The problem at this site on VapC, a tRNA(fMet)-specific endonuclease from Gammaproteobacteria, is one of mixed chemistry. A loop with exposed backbone groups runs between two helices, and aromatic side chains lie close to positively charged ones. A binder has to cover nonpolar surface while compensating the polar groups it takes out of water. All structures and binding effects described here are computed, and none has been measured.

Target sequence: MIAVDTNVLLRYLLEPIDARNPAWQATAAVETIHSADTVFLSDIVLAETEWVLETAFELNKAEIHRALKQLTCNTRFYFEDWNALQCALMDYNEYANVDFSDCLIARRANSKGAKTLYSFESRKKLGALPVVTTLVKP

Starting binder, a 67-residue minibinder: SLLLARLEENHGDGWYAAVKDISDPEEIFDAAAKWVRKRFSDNPGRAEYIIEEVRATIDEVQAELAN

A model of the two together, with the target as the first chain:
């Protein structure tokens, strides 16, 4: 098992999609990932990857969801908590006004036994998630 | 083949040795599913999710070849 950081994962994901990648880095990322039986992707790497795809590469929510979902069905990748990640991706896709990292925070907490995540985010944003409770003014 | 290339692209290559000499799409599915259940025996939910996505990939390629 090996692990890769956010930049290696970005070069892997973007190699078939965006020719703006430096060719040697895209090739090195593909060769490195394909050299291993399993590649570990941490939640931190996944959350950072989403943020970079959105802000630096200007991918829309549907494109980002598709890219991250493809990682979950590829047998090469290993995750911290696959079930929580899958639930977070479903929430991210279903709810327009939520960030992926917040969905992952909520679902990872729930997977560890937290019955709810308290947040100041409104019921129209993160508070729309079934595992989240919005704190409101008395 | 187009099917095997698409399956490797979408789902990785760990199962390729189990299917490389099979031409029937249903036999490819059965062999791939067996490999995935064994590989992810510690997470049956992931195994069944991947198997559903493998079926979807096969169906997509078969629809492309029918046109």
């Amino acid at each position: 098992m090996i692990a890769v950081d956010t930049n290696v994962l970005l070069r892997y994901l973007l190699e078939p999609i965006d020719a703006r990648n430096p060719a040697w880095q895209a090739t090195a990322a593909v060769e490195t990932i394909h050299s291993a039986d399993t590649v570990f992707l941490s939640d931190i790497v996944l959350a950072e990857t989403e943020w970079v795809l959105e802000t630096a590469f200007e991918l829309n929510k549907a494109e980002i969801h598709r890219a991250l979902k493809q990682l979950t069905c590829n047998t090469r990748f290993y995750f911290e908590d696959w079930n929580a990640l899958q639930c977070a991706l479903m929430d991210y896709n279903e709810y327009a006004n939520v960030d992926f990292s917040d969905c992952l925070i909520a679902r990872r907490a729930n997977s560890k036994g937290a019955k709810t995540l308290y947040s100041f985010e409104s019921r129209k944003k993160l508070g729309a998630l079934p595992v989240v409770t919005t704190l409101v003014k008395p | 083949s187009l099917l095997l290339a698409r399956l490797e692209e979408n789902h990785g290559d760990g199962w390729y040795a189990a299917v490389k000499d099979i031409s029937d799409p249903e036999e490819i599915f059965d062999a791939a599913a067996k490999w995935v259940r064994k590989r992810f025996s510690d997470n049956p939910g992931r195994a069944e999710y991947i198997i559903e996505e493998v079926r979807a990939t096969i169906d997509e390629v078969q629809a492309e070849l029918a046109n």

The site takes in target K69 to C73 in one helix, N74 to F79 in the loop, and W82 and Q86 in the next helix. Residues numbered above 67 always belong to the target, and lower numbers are the binder's unless I say otherwise. Each round modifies the working design, the best so far, and is compared with it.

## Round 1: N10D/Y49K

N10, in helix 1, only grazes target Q70, C73 and N74, while Y49, in helix 4, lies against C73, W82 and Q86. The model says N10D/Y49K greatly weakens the interface. D10 remains peripheral, but K49 keeps only W82 and brings its charge close to K69. Lost ring contact and repulsion between lysines are the likely costs, and we keep the starting design.

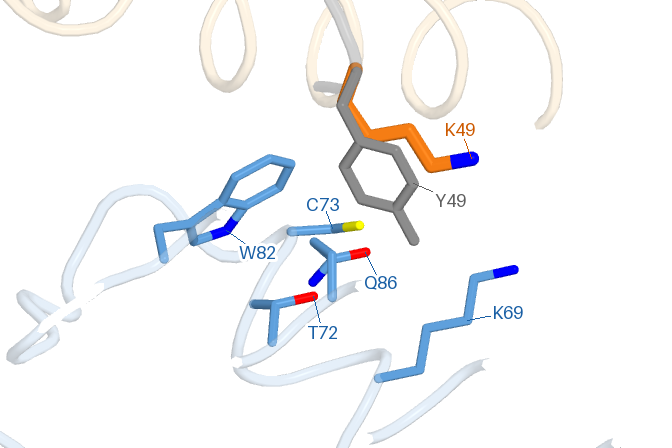
Y49K beside target K69, C73, W82 and Q86, with the old side chain gray, the new one orange and target residues blue. These views use one predicted model apiece and draw its polar contacts as dashes; some don't hold up in repeat predictions, and the text doesn't count them.

## Round 2: D30A/Y49F

D30, in helix 3, has no lasting contact with the target, and Y49 covers C73, W82 and Q86. Following D30A/Y49F, the complex is predicted to be about equally stable. A30 stays clear and F49 retains the tyrosine's partners, suggesting that the ring matters more than the hydroxyl in this pose. Neither replacement is adopted.

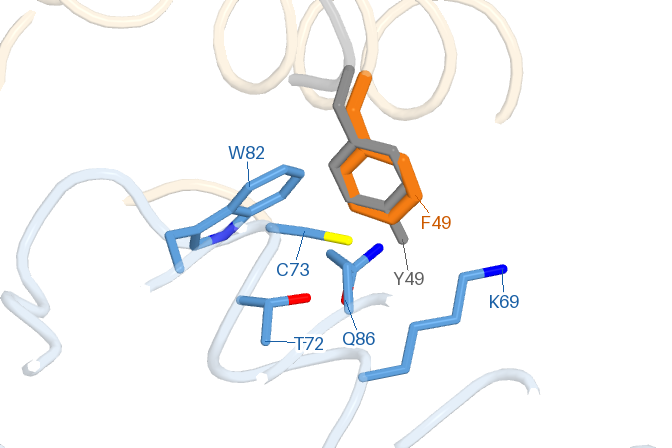
Y49F with target C73, W82 and Q86.

## Round 3: R39Y/I50N

R39, in helix 3, brushes the target's T38 and T75, and I50, in helix 4, rests on C73 and T75. R39Y/I50N brings a large loss in predicted affinity. The binder cannot be placed reliably, so there are no new contacts to read. An amide may be a poor substitute for isoleucine's hydrocarbon, though Y39 could also be responsible.

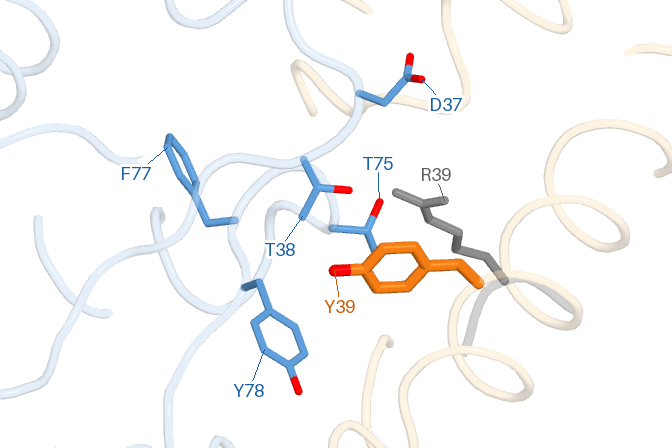
R39Y near the target's T38, T75 and Y78.

## Round 4: W35Y/Y49F

W35, in helix 3, leans on target T75, and Y49 on C73, W82 and Q86. With W35Y/Y49F in place, the target is predicted to be engaged less well. Y35 loses T75, although F49 keeps its partners and adds K69, and R39 finds the T75 backbone. Since Y49F was tolerated in round 2, I suspect the smaller ring at 35.

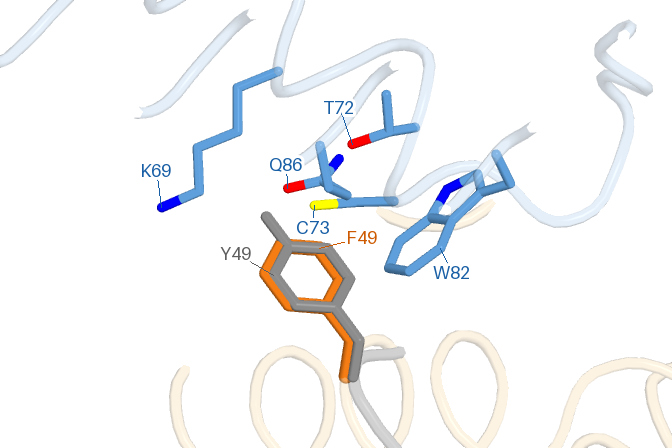
Y49F among target K69, C73, W82 and Q86.

## Round 5: W35L/Y49E

The same aromatics change, W35 over target T75 and Y49 over C73, W82 and Q86. Carrying W35L/Y49E, the binder is expected to bind far less readily. No dependable pose emerges. Removing both rings probably gives up too much buried surface, and a carboxylate is costly to take out of water.

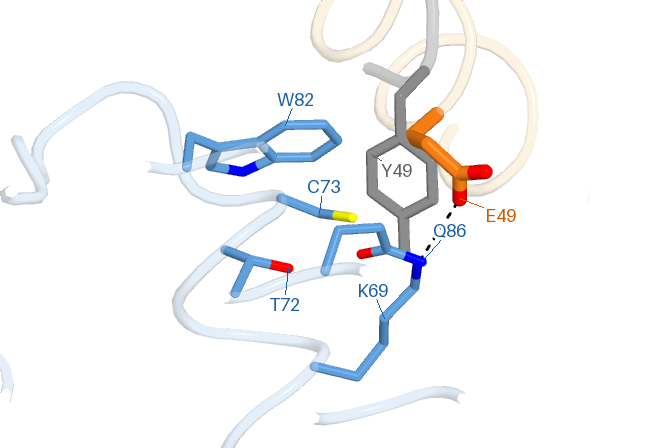
Y49E with target K69, C73 and W82.

## Round 6: H11M/F40Y

H11, in helix 1, hydrogen-bonds to the target's C73 backbone and uses its own backbone to pair with T75. F40, in a loop, sits against T75. The model says H11M/F40Y weakens the interface severely. Its placement of the binder is uncertain, leaving open whether the flexible methionine, the added hydroxyl or both are at fault.

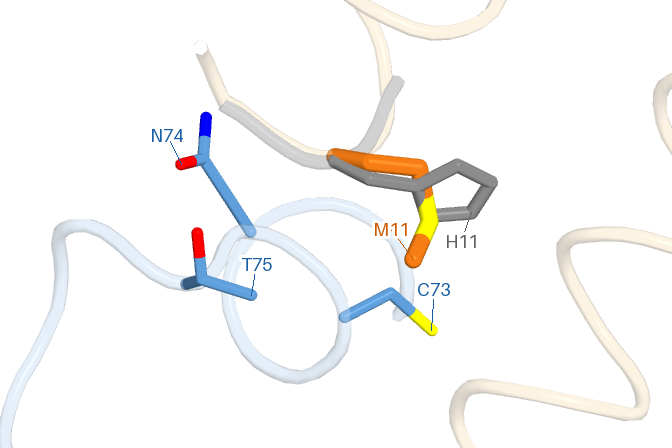
H11M beside target C73, N74 and T75.

## Round 7: R46L/E53M

Both positions are in helix 4. R46 hydrogen-bonds to the backbone of target T72, N74 and F77 and lies along F79 and W82, while E53 forms a salt bridge with K69 and touches C73. Following R46L/E53M, the modelled complex is less stable. L46 keeps only W82 and M53 only C73, although Y49 picks up K69. Nonpolar side chains cannot supply the missing hydrogen bonds or charge pair, which probably explains the loss.

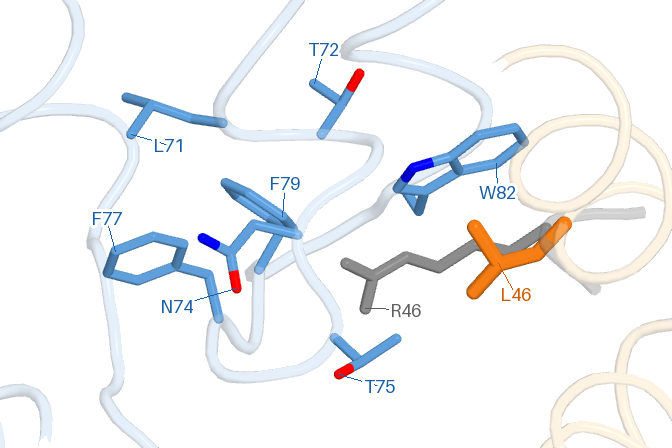
R46L with target T72, N74, F77, F79 and W82.

## Round 8: D13E/E53D

D13, in helix 2, makes a salt bridge with target R76, as E53 does with K69. Variant D13E/E53D shows a steep drop in computed affinity. The pose is too uncertain to inspect. Both charges are conserved, so reach may matter, with one carboxylate now a methylene farther out and the other a methylene closer in.

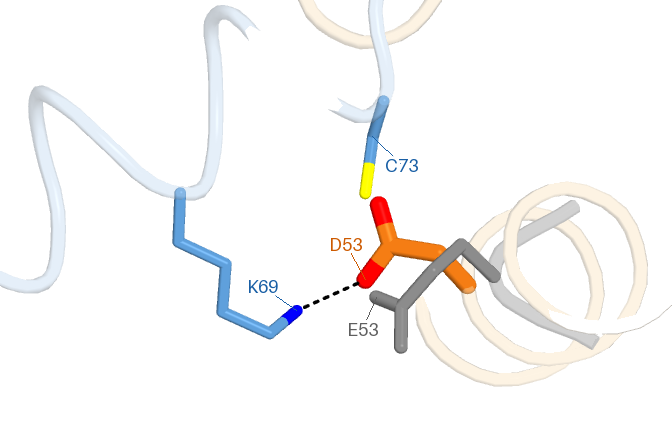
E53D near target K69 and C73.

## Round 9: F40R/R46L

F40 covers target T75, and R46 ties into the backbone of T72, N74 and F77. With F40R/R46L in place, predicted engagement is worse than in the working design. R40 hydrogen-bonds to the T75 and F77 backbone, and R39 pairs with the target's D37. However, L46 retains only W82, Y49 loses Q86, and I50 loses T75. An arginine arriving from position 40 apparently cannot make up for what is removed.

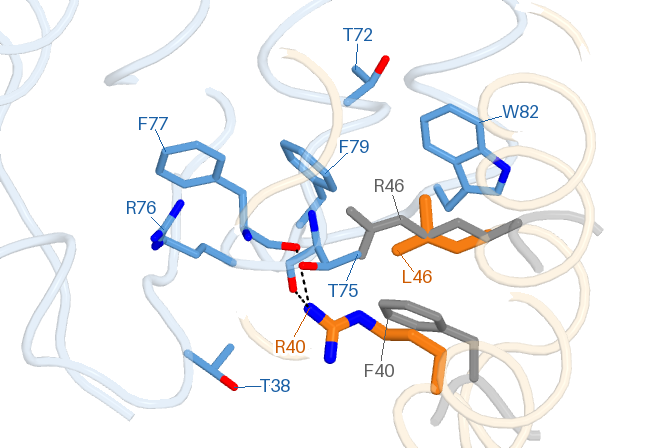
R46L and F40R around target T72, T75, F77, F79 and W82.

## Round 10: F40L/Y49H

F40 contacts target T75, and Y49 spans C73, W82 and Q86. The F40L/Y49H binder is predicted to bind less readily. L40 makes no sustained contact and H49 holds only W82, while R39 gains a hydrogen bond to the T75 backbone. Both replacements are smaller and probably leave too much surface uncovered.

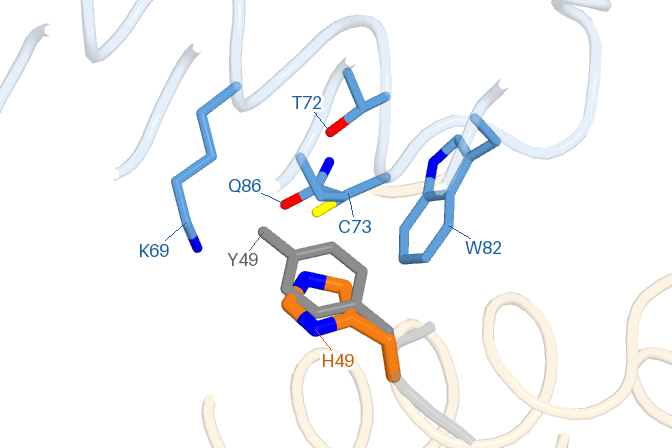
Y49H with target C73, W82 and Q86.

## Round 11: R46T/Y49I

R46, with its bonds to the target loop, and Y49, next to C73 and Q86, both touch W82. The model says R46T/Y49I weakens the interface. T46 keeps only W82, I49 loses C73, and E53 still touches K69 but without the salt bridge. Threonine is presumably too short to reach the loop, and branched isoleucine a poor stand-in for a flat ring.

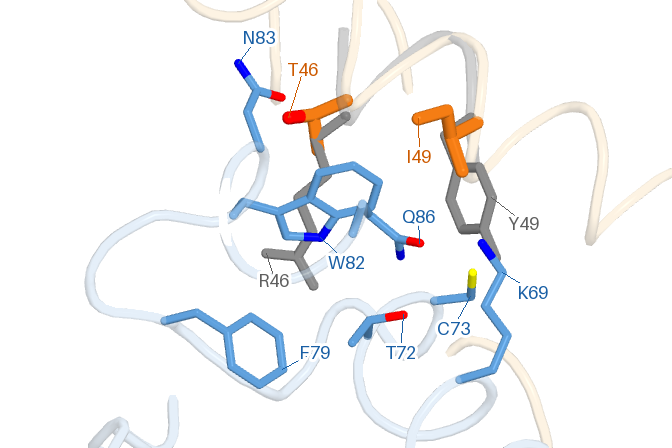
R46T and Y49I facing target T72, C73, F79, W82 and Q86.

## Round 12: N43W/Y49S

N43, in a loop, skims target W82 and N83, beside the patch that Y49 covers. Following N43W/Y49S, the complex is predicted to be much less stable. The model settles on no clear arrangement. Stripping the ring from 49 would fit the earlier losses, but the bulky W43 may contribute too.

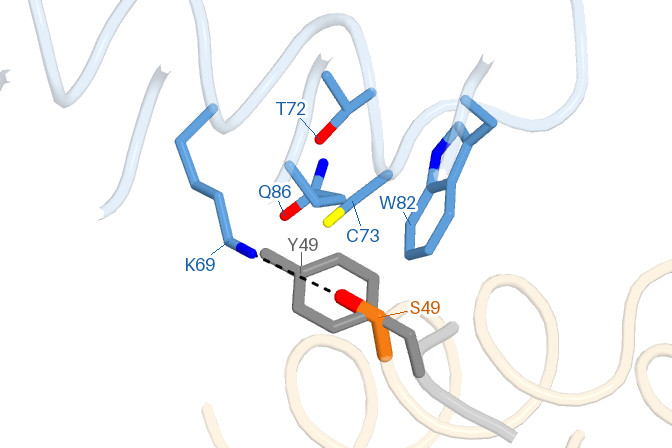
Y49S with target C73, W82 and Q86.

## Round 13: R46Q/Y49N

Amides replace R46, which grips the target's loop backbone, and Y49, which covers C73, W82 and Q86. R46Q/Y49N gives a loss in predicted affinity. Each new residue touches only W82, and E53 loses its salt bridge to K69. Being able to donate hydrogen bonds seems insufficient at 46 without arginine's length and broad guanidinium group.

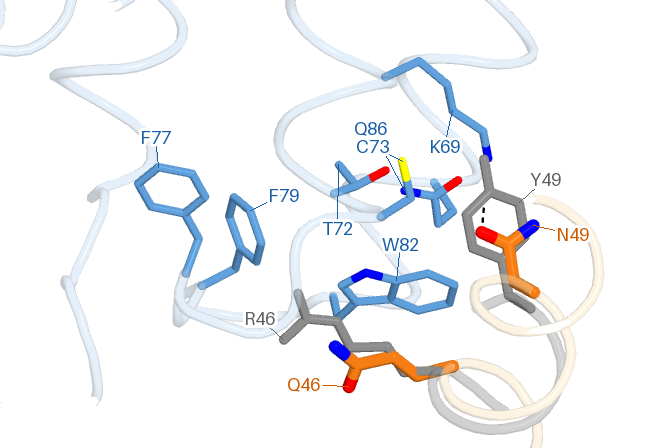
R46Q and Y49N near target T72, C73, F77, F79 and W82.

## Round 14: H11F/R39H

H11 bonds to the target's C73 backbone and to T75, while R39 makes only glancing contact with the target's T38 and T75. With H11F/R39H in place, the target is predicted to be engaged better, and this becomes the working design. F11 trades the C73 hydrogen bond for nonpolar contact with that residue and preserves the backbone pairing with T75. H39 hydrogen-bonds to Y78, which F40 now touches as well. Either the phenyl ring or the extension to Y78 could account for the gain.

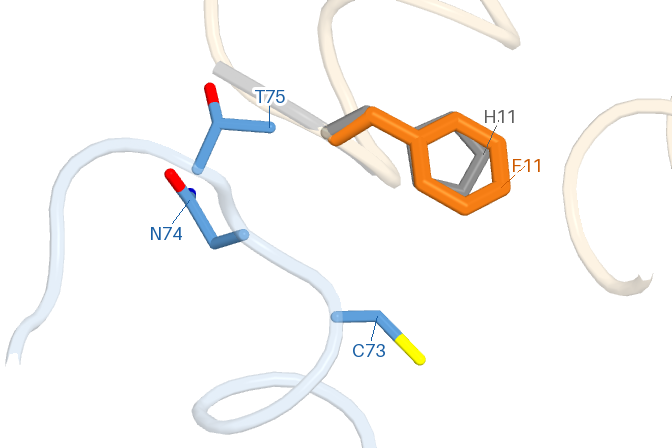
H11F beside target C73, N74 and T75.

## Round 15: F11H/E53L

F11 now rests against target C73, as does E53, the salt-bridge partner of K69. Carrying F11H/E53L, the binder is expected to bind much less readily. H11 keeps the T75 bonds but no longer engages C73, and L53 touches C73 without pairing with K69. Y49 also loses Q86 and I50 loses C73, though the H39 backbone gains a bond to Y78. Thinner cover over C73 and the missing charge pair probably both count.

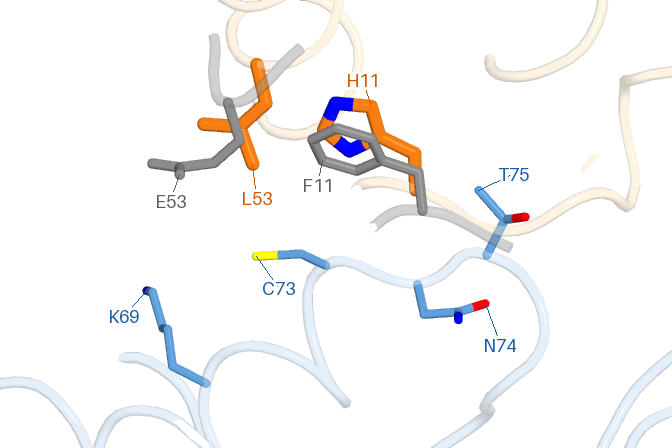
F11H and E53L with target K69, C73, N74 and T75.

## Round 16: E8I/W15P

E8, in helix 1, makes no persistent target contact, and W15, early in helix 2, just grazes T75. The model says E8I/W15P greatly strengthens the interface, and both join the working design. Neither new residue adds a contact. Instead, Y49 gains a hydrogen bond and close contact with T72 while leaving Q86, and I50 leaves C73. These shifts hardly explain so large a gain. Proline can suit the first turn of a helix and isoleucine may improve internal packing, so I suspect an effect on the binder's own fold.

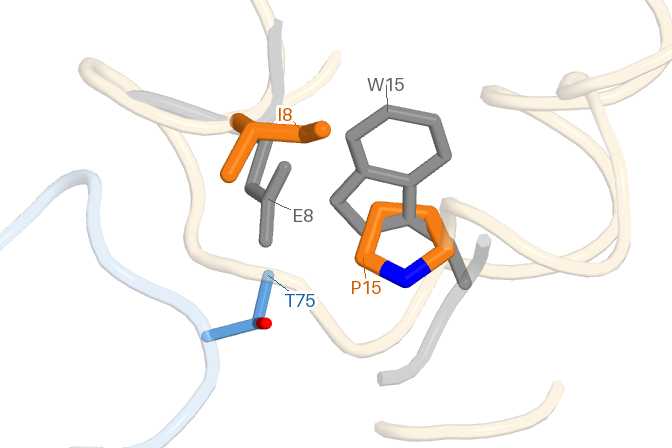
W15P and E8I with target T75.

## Round 17: P15V/N43A

P15 lies at the fringe of target T75, and N43 at the fringe of W82. Following P15V/N43A, the modelled complex is far less stable. V15 remains marginal and A43 is out of contact, but Y49 abandons T72 and C73 for Q86, while I50 regains C73. This partly undoes the previous shift, consistent with proline helping to set the pose, though N43A prevents a clean attribution.

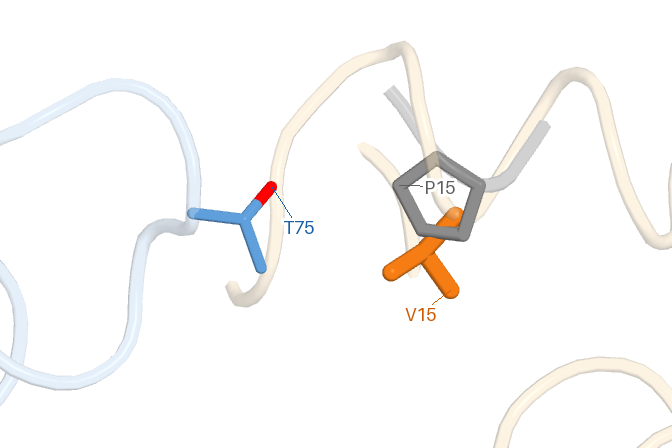
P15V near target T75.

## Round 18: F11L/G45W

F11 covers target C73, and G45, in helix 4, only just reaches W82. Variant F11L/G45W shows a loss in computed affinity. W45 spreads over W82, N83, Q86 and C87, and N43 hydrogen-bonds to N83. Yet L11 loses C73, I50 loses T75, and Y49 moves from T72 to Q86. Added contact at the edge apparently fails to pay for losses at the centre.

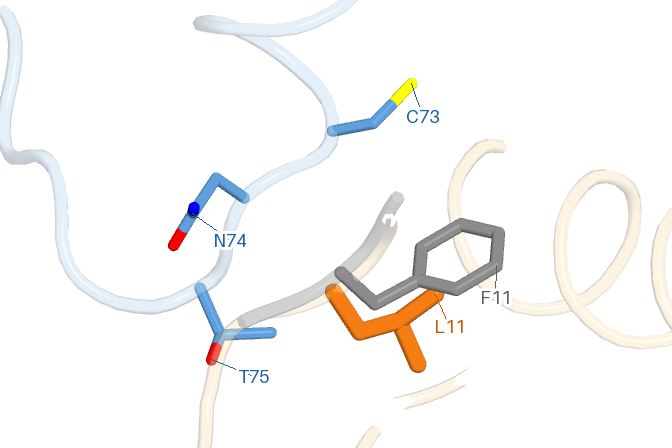
F11L beside target C73, N74 and T75.

## What this target wants

The best design overall comes from round 16 and carries E8I/H11F/W15P/R39H. Its interface is modelled with confidence, and its predicted binding is far better than at the start.

Final sequence: SLLLARLIENFGDGPYAAVKDISDPEEIFDAAAKWVRKHFSDNPGRAEYIIEEVRATIDEVQAELAN

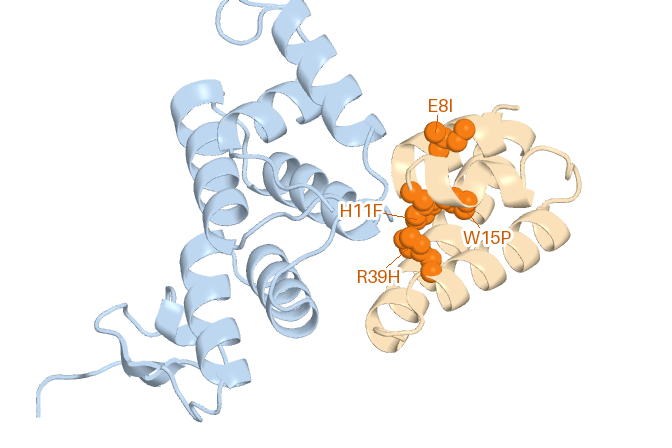
The whole final complex, with the target pale blue, the binder pale orange and side chains that differ from the start as orange spheres.

The predictions favor a binder that satisfies the target loop's backbone and surrounds C73 and T75 with nonpolar side chains. Arginine at 46 bonds to the backbone of T72, N74 and F77 while lying against F79 and W82. Position 49 prefers a six-membered aromatic ring over C73 and W82, with tyrosine also bonding to T72 in the final pose. F11 covers C73 while its backbone pairs with T75, and W35, F40 and I50 close around that threonine. H39 ends up bonded to the T75 backbone, with F40 reaching Y78. On the flanks, D13 and E53 supply carboxylates for R76 and K69.

The model also favors keeping I8 and P15 together, despite their minimal contact with the target. It disfavors variants that shorten R46, put charged or small polar residues at 49, shrink the rings around C73 and T75, or alter the flanking acids. Because every round changes two residues, these preferences are firmest at 46 and 49, where several different pairings agree.